How do you grip a surface that is greasy in one place and charged in the next? This site on an FMN-binding protein from Pseudomonadota mixes hydrophobic side chains with basic and acidic ones and stretches of exposed backbone. A binder has to cover the greasy parts while finding partners for the polar groups it takes out of water.

The target sequence: MRLGRFVLAAILSMAAFLAHGEDYLDRESFLALAFGDEQPAMQTLWLTKESRSAAQEAVGLQPRGLRMRYWQVGTRTAWILEDIGKEKPITLGVVVCGDQIERVEVLAFRESRGWEIRYPFFTSQFSGLHLADDGYLSEPIDGITGATLSVRAVERVARLALWLDHRVQG

The starting design, a 64-residue minibinder: SPALRELARRYGPEVVRSFRRYVEEIFGAPDSRISQPDGGAPLDDAELAAAFQVLLPEYRRRQQ

The two are predicted to dock like this:
């Protein structure tokens, strides 16, 4: 009976994982990775036509909408951003500290191919990168065969997060 | 809302309506690529009042 409950719990955990193949990491868990026990209040970066034009010039990307929400402790900022890989949105968490990417996490993935971007062999490549003067990452990212559009989406989000961080640091 | 009524009293209802229209045009722009999961939601009245205080100088420059 007790062994059967443990096996049942393991099966239910695997089933929950399979049922949530699109959702890998929720916001609260991502923020805990970024800030530990600290609970920073959500901040708002208001975007203007001028700031969106500056983003386009600097990194070739425009954030959507009038505002970007983020969290901050000291110089560390955390961003939850979303871009289309092939046809569906990819939800990403990016932590920036000291003008460098500290962490990239895939929070949700919604396509049939390219899910490998969630694994550390890919996401760890972003750690320590900064935005170069030409608006690209300071080092190239090794791609994933069969996942080019997803890889490029993560690269775009990483570049925009670095730009957004620089914008809120002053 | 109380926040927007105070702004309408202070600056005039026409300025507040014109600003709301300006914000809705920017917020609704379809050509932006990267978003946030909740970032497409319209501003509520409290957010609009906060945006008004931050964006008013840029808004007034564009009304010249």
């Amino acid at each position: 009976m007790r062994l059967g409950r443990f096996v049942l719990a393991a099966i239910l955990s695997m089933a929950a994982f399979l049922a949530h193949g699109e959702d890998y990491l929720d916001r609260e868990s991502f923020l805990a990775l970024a800030f530990g026990d600290e609970q920073p209040a959500m901040q708002t970066l208001w975007l203007t036509k001028e700031s969106r034009s500056a983003a386009q010039e600097a990194v070739g990307l425009q954030p959507r909408g009038l505002r970007m929400r983020y969290w901050q402790v000291g110089t560390r900022t955390a961003w939850i951003l979303e871009d289309i890989g092939k046809e569906k949105p990819i939800t990403l968490g990016v932590v920036v500290c000291g003008d460098q990417i500290e962490r990239v996490e895939v929070l949700a993935f919604r396509e049939s191919r390219g899910w490998e971007i969630r694994y550390p062999f890919f996401t760890s490549q972003f750690s320590g990168l900064h935005l170069a003067d030409d608006g690209y990452l300071s080092e190239p990212i090794d791609g994933i065969t069969g996942a080019t559009l997803s890889v490029r989406a993560v690269e775009r989000v990483a570049r925009l997060a670095l730009w957004l961080d620089h914008r809120v640091q002053g | 809302s109380p926040a927007l009524r105070e702004l309408a009293r202070r600056y005039g209802p026409e300025v507040v309506r014109s600003f709301r229209r300006y914000v809705e045009e920017i917020f609704g722009a379809p050509d932006s690529r990267i978003s946030q999961p909740d970032g497409g939601a319209p501003l509520d009245d409290a957010e609009l009042a906060a945006a008004f205080q931050v964006l008013l100088p840029e808004y007034r420059r564009r009304q010249q």

The binder meets the target with its second helix, its third helix and the long loop between them. All structures and binding changes here are computed predictions, not measurements. Each candidate makes one or two replacements in the binder and is compared with the baseline, the best design so far.

Problem: Is the candidate with Ser32 to Tyr and Pro37 to Arg worth pursuing for binding?

Solution: No, it is predicted to bind worse. In the baseline loop, Ser32 hydrogen-bonds to the backbone of target Pro63, and Pro37 rests on target Ile80. The candidate has no reliable pose, so neither of the larger side chains can be singled out.

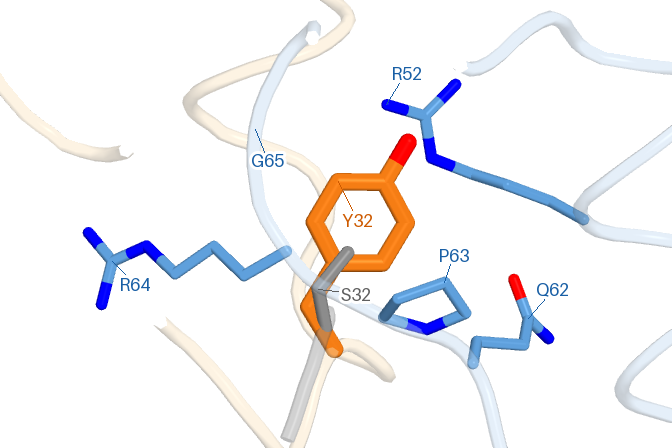
Ser32 to Tyr near target Gln62, Pro63 and Arg64, with the old side chain gray, the new one orange and target residues blue. The close-ups each come from a single predicted structure, whose polar contacts are dashed; the description keeps to bonds found in a majority of the models.

Problem: What's the likely effect of Ser32 to Leu alone?

Solution: Likely no real change in predicted binding. Leucine gives up serine's hydrogen bond but lies against target Gln62, Pro63 and Arg64, perhaps an even trade. The baseline stays.

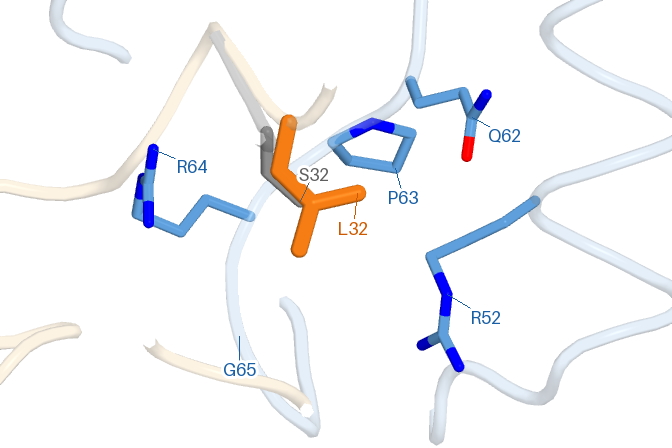
Ser32 to Leu beside target Gln62, Pro63 and Arg64.

Problem: Would Arg33 to Asp with Pro37 to Tyr tighten or loosen the grip on the target?

Solution: Loosen it, the model predicts. Loop residue Arg33 forms a salt bridge with target Asp83, which an aspartate might repel. But the proline on target Ile80 goes too, and the new pose is too uncertain to show the cause.

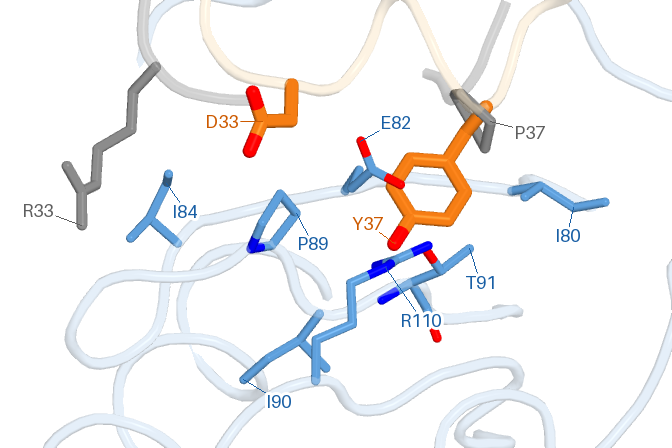
Arg33 to Asp and Pro37 to Tyr, laid onto the baseline pose near target Ile80, Glu82 and Ile84.

Problem: Is Gln53 to Met worth pursuing?

Solution: Not for binding, which is predicted to stay about the same. Neither side chain at this third-helix position keeps in touch with the target.

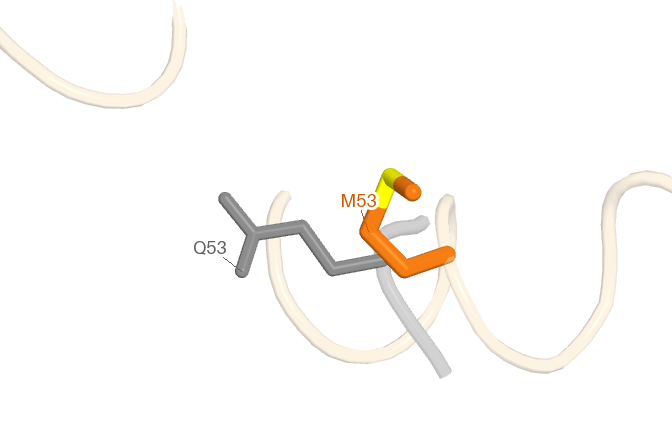
Gln53 to Met, with no target residue close enough to draw.

Problem: What's the likely effect of Pro37 to Leu with Leu43 to Ile?

Solution: A loss in binding is predicted. Pro37 touches target Ile80, while Leu43, later in the loop, sits against target Trp46 and Arg67. Both replacements are hydrophobic, so shape or loop stiffness may matter, though no dependable pose confirms it.

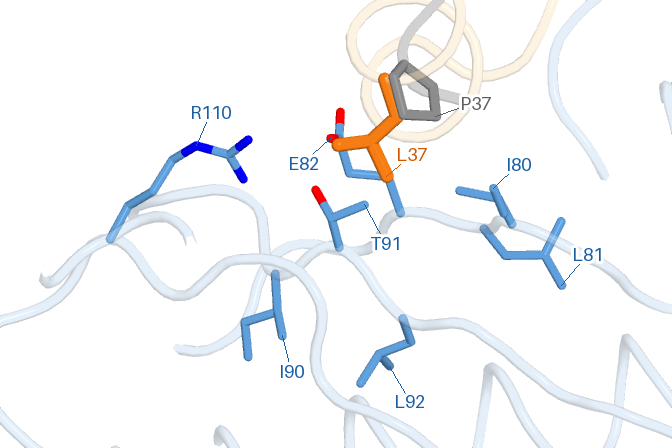
Pro37 to Leu, laid onto the baseline pose near target Ile80, Leu81 and Glu82.

Problem: Would Gln36 to Trp with Leu55 to Met tighten or loosen the grip?

Solution: Loosen it, by prediction. Gln36 reaches from the loop to hydrogen-bond with the backbone of target Arg69 and Ile80, and Leu55 in the third helix touches target Thr48. Tryptophan cannot both donate and accept as glutamine does. That is a plausible cost, but the pose is unresolved and the methionine may contribute.

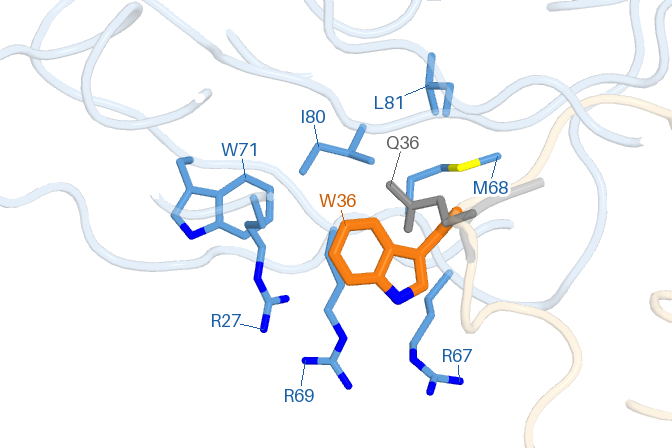
Gln36 to Trp among target Met68, Arg69, Ile80 and Leu81.

Problem: Is Ser32 to Asp with Arg61 to His worth pursuing?

Solution: Not for binding; the prediction is essentially unchanged. Asp32 loses serine's contacts with target Pro63 and Arg64, and position 61 in the third helix has no lasting contact either way. A new backbone hydrogen bond from binder Ala41 to target Arg67 may compensate.

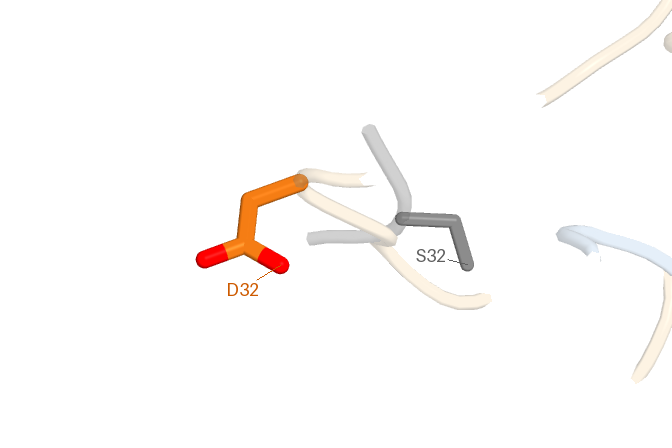
Ser32 to Asp, with the old binder laid onto the new pose and no target residue close enough to draw.

Problem: What's the likely effect of Ser32 to Leu with Ser35 to Val?

Solution: Likely a drop in predicted binding. Loop residue Ser35 pairs its backbone with that of target Glu82 and leans on target Arg64. Since Leu32 alone is neutral, suspicion falls on the valine or the combination, though there is no trustworthy pose to inspect.

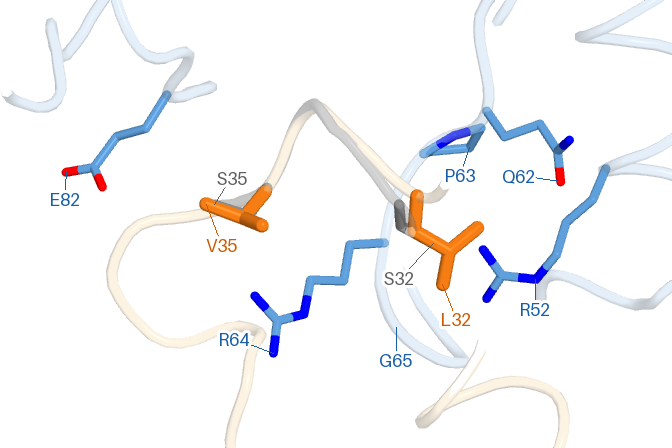
Ser32 to Leu and Ser35 to Val near target Pro63, Arg64 and Glu82.

Problem: Would Ser35 to Thr with Gly40 to Asp tighten or loosen the grip?

Solution: Tighten it, the model predicts. Thr35 keeps serine's contacts and, unlike the similarly shaped valine, has a hydroxyl. Further along the loop, where glycine has no steady partner, Asp40 forms a salt bridge with target Arg64. That bridge is a tempting explanation, but the replacements are not tested apart. Both enter the baseline.

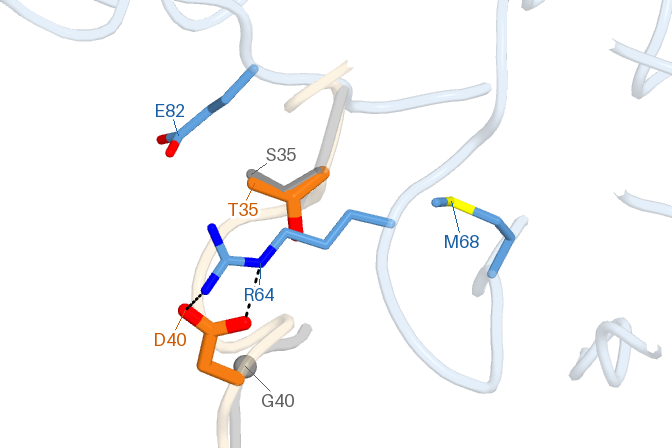
Ser35 to Thr and Gly40 to Asp with target Arg64, Met68 and Glu82.

Problem: Is Gln36 to Lys worth pursuing?

Solution: No, predicted binding is far worse. This time the glutamine is replaced alone. Its neutral amide suits the backbone of target Arg69 and Ile80, whereas lysine's side chain can only donate hydrogen bonds and brings a charge near Arg69. With no reliable pose, that explanation remains an inference.

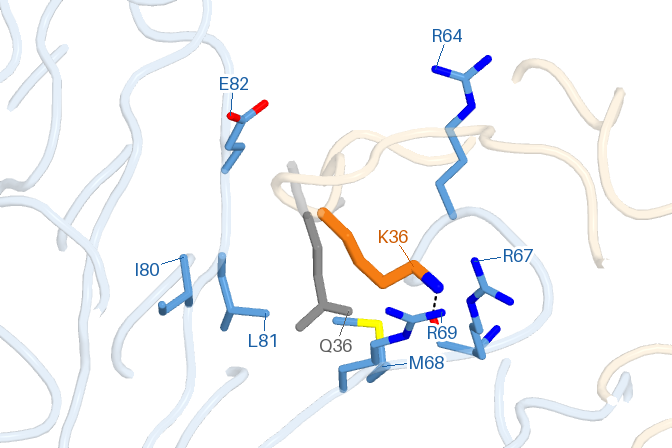
Gln36 to Lys among target Met68, Arg69 and Ile80.

Problem: What's the likely effect of Leu43 to Glu with Glu58 to Ile?

Solution: A loss in binding is expected. Leu43 nestles against target Trp46, Leu66 and Arg67, while Glu58 in the third helix hydrogen-bonds to the backbone of target Lys49 and Glu50. The new pose is uncertain, but putting charge in a greasy spot and removing a hydrogen-bonding side chain could each hurt.

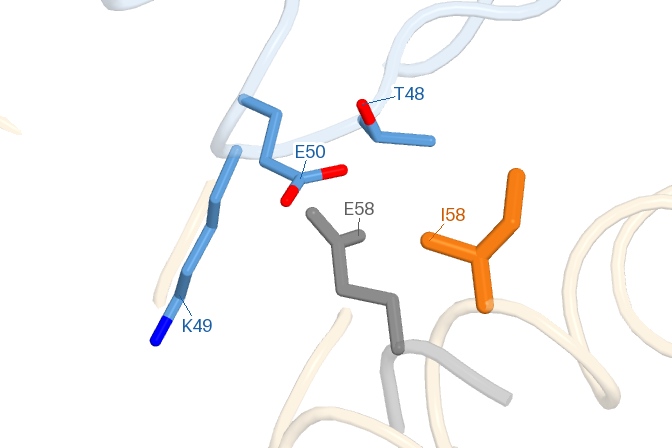
Glu58 to Ile beside target Thr48, Lys49 and Glu50.

Problem: Would Ser32 to Asn with Leu43 to Val tighten or loosen the grip?

Solution: It is expected to loosen. Val43 still reaches target Leu66 but loses Trp46 and Arg67. Asn32 touches target Pro63 and Arg64, dropping the hydrogen bond that serine makes to target Gln62 in this baseline. Position 32 tolerates other changes, so the shorter valine is the likelier culprit.

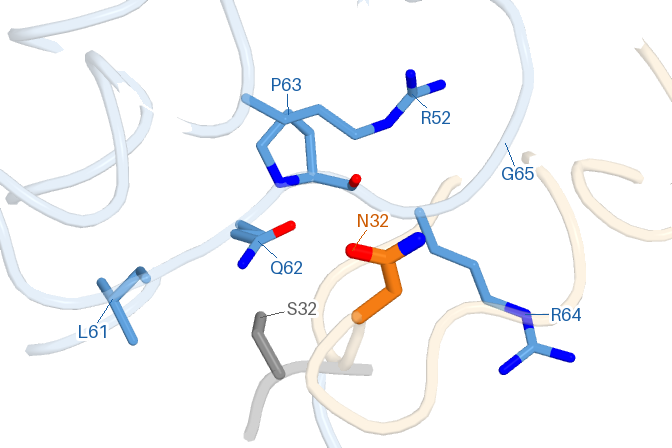
Ser32 to Asn near target Gln62, Pro63 and Arg64.

Problem: Is Ala51 to Phe worth pursuing?

Solution: Yes, it is predicted to bind far better. From the third helix, alanine touches only target Trp46, while phenylalanine also reaches target Leu47. The ring probably fills hydrophobic space that a methyl group leaves open. Phe51 joins the baseline.

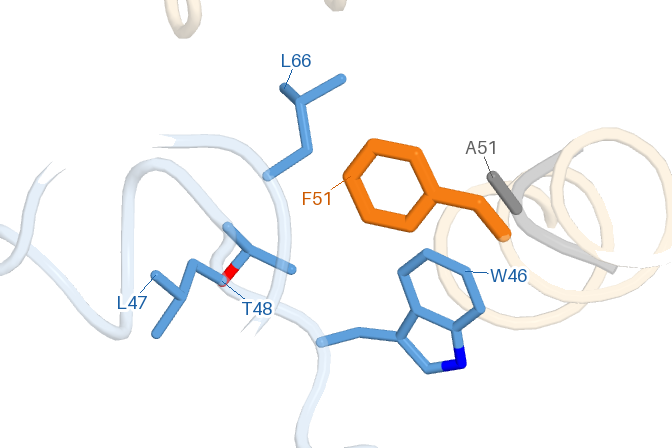
Ala51 to Phe with target Trp46, Leu47 and Leu66.

Problem: What's the likely effect of Tyr22 to Glu with Ala41 to Asp?

Solution: Likely a loss in modelled binding. In the second helix, Tyr22 lies along target Lys49 and hydrogen-bonds to its backbone; glutamate only grazes that lysine despite its opposite charge. Binder Ile26 also loses touch with target Thr48 and Lys49. In the loop, Asp41 keeps alanine's backbone hydrogen bond to target Arg67, and binder Asp38 gains a salt bridge to target Arg69, apparently too little to compensate.

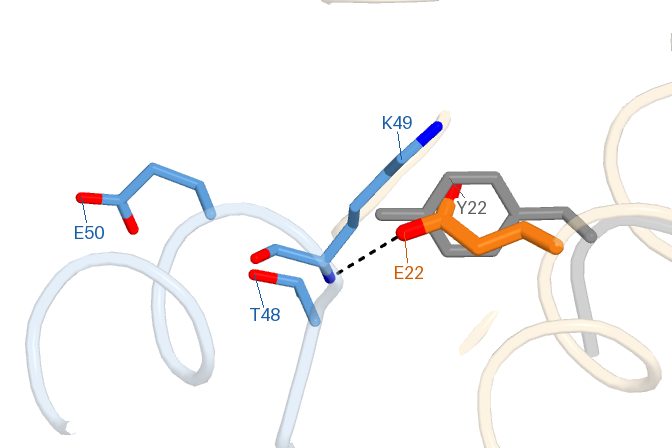
Tyr22 to Glu beside target Thr48, Lys49 and Glu50.

Problem: Would Phe27 to Arg with Ala41 to Asp tighten or loosen the grip?

Solution: Tighten it, by prediction. Arg27 in the second helix touches target Leu66 as phenylalanine does, and Asp41 keeps the backbone bond. The bridge from binder Asp38 to target Arg69 appears again, now with Tyr22 intact, hinting that Asp41 helps position the loop. Neither replacement is isolated, and both carry forward.

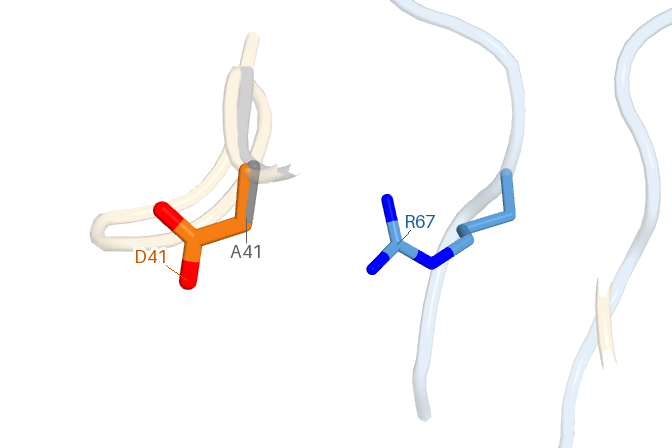
Ala41 to Asp beside target Arg67.

Problem: Is Glu25 to Asp with Arg27 to Leu worth pursuing?

Solution: Not for binding, which is computed to be about the same. These second-helix positions keep their roles: 25 forms a salt bridge with target Lys49, and 27 rests on target Leu66. Arginine's charge therefore seems dispensable here. The baseline stays.

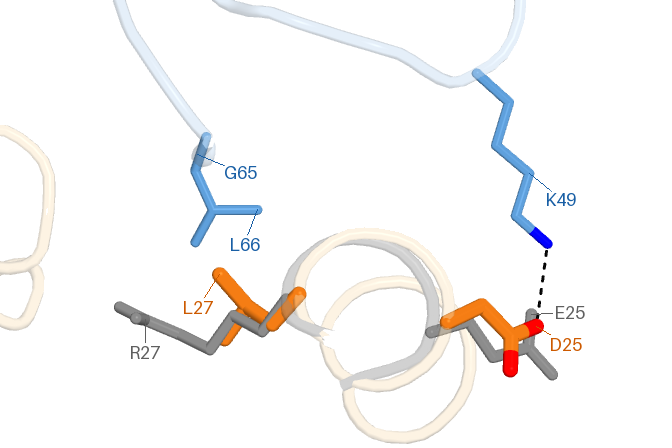
Glu25 to Asp and Arg27 to Leu with target Lys49, Gly65 and Leu66.

Problem: What's the likely effect of Ile26 to Met with Leu55 to Trp?

Solution: A gain in binding is predicted. In the second helix, Met26 keeps isoleucine's contacts with target Thr48, Lys49 and Leu66, adds Leu47 and Arg52, and makes a backbone hydrogen bond to that arginine. Trp55 loses leucine's contact with target Thr48 and finds no steady substitute. The contacts point toward the longer, flexible methionine without proving it responsible. Both replacements are kept.

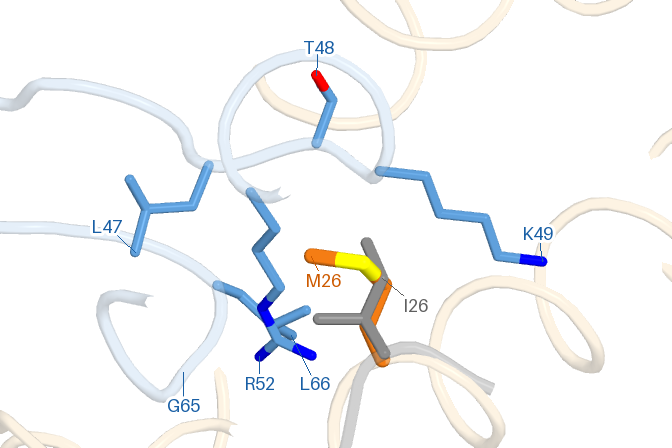
Ile26 to Met among target Leu47, Lys49, Arg52 and Leu66.

Problem: Would Gly39 to Asp tighten or loosen the grip?

Solution: Loosen it, the model predicts. This loop glycine only brushes target Gly65 and Arg67, and aspartate only brushes target Arg64. Meanwhile binder Asp40 loses its salt bridge to Arg64. Glycine's flexibility may be what lets its neighbor reach.

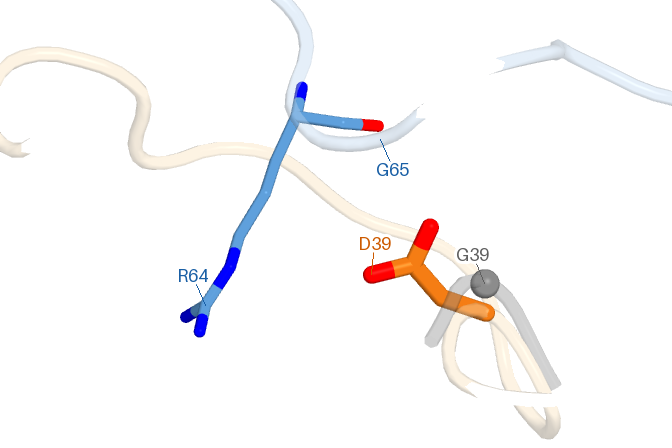
Gly39 to Asp near target Arg64 and Gly65.

Problem: Is Ile34 to Leu with Val54 to Ala worth pursuing?

Solution: Not for binding; little change is expected. In the loop, Leu34 retains the backbone pairing with target Arg64 and contact with target Asp83 and Leu160, while exchanging Leu81, Arg156 and Val157 for Leu61. Ala54 in the third helix still touches target Trp46. Binder Ser32 gains hydrogen bonds as binder Arg33 loses its salt bridge, so the shifts may cancel. Neither replacement is kept.

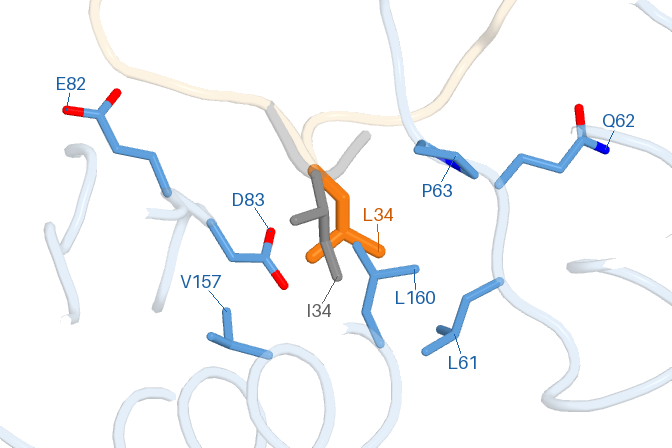
Ile34 to Leu among target Leu61, Asp83, Val157 and Leu160.

The best design overall carries Ile26 to Met, Phe27 to Arg, Ser35 to Thr, Gly40 to Asp, Ala41 to Asp, Ala51 to Phe and Leu55 to Trp. It is predicted to bind far better than the start, with a confidently modelled interface.

Its sequence: SPALRELARRYGPEVVRSFRRYVEEMRGAPDSRITQPDGDDPLDDAELAAFFQVWLPEYRRRQQ

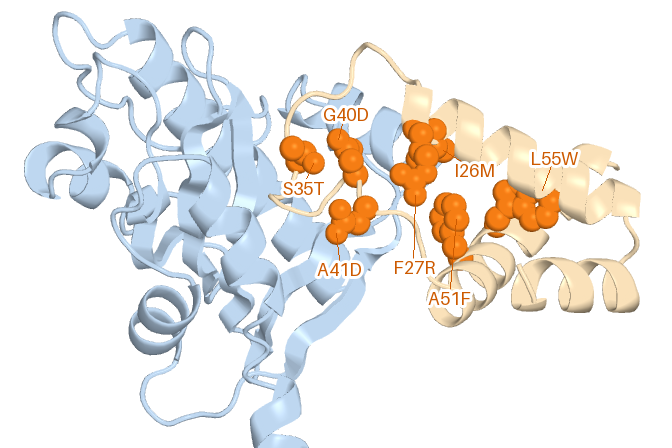
The final complex, with the target pale blue, the binder pale orange and side chains that differ from the start as orange spheres.

So what does this target want? The predictions favor hydrophobic cover over target Trp46, Leu47 and Leu66. The clearest case is an aromatic ring at binder position 51, with less direct support for leucine at 43 and methionine at 26. Beside that patch, target Lys49 pairs with a tyrosine at binder position 22 and either acid at 25.

Along the binder loop, the favored design pairs the backbone of residues 33 to 35 with the target's, using arginine at 33, an aliphatic side chain at 34 and a small hydroxyl-bearing one at 35. Glutamine at 36 looks especially important, and every candidate that replaces Pro37 fares worse, though always alongside another change. Acids at binder positions 38, 40 and 47 meet target Arg69, Arg64 and Arg67.

The predictions argue against replacing binder Gln36, shortening or charging Leu43, or adding an acid simply because a positive charge is near, as at 22 and 39. Charge appears to help only where it reaches its partner and leaves the neighboring contacts intact.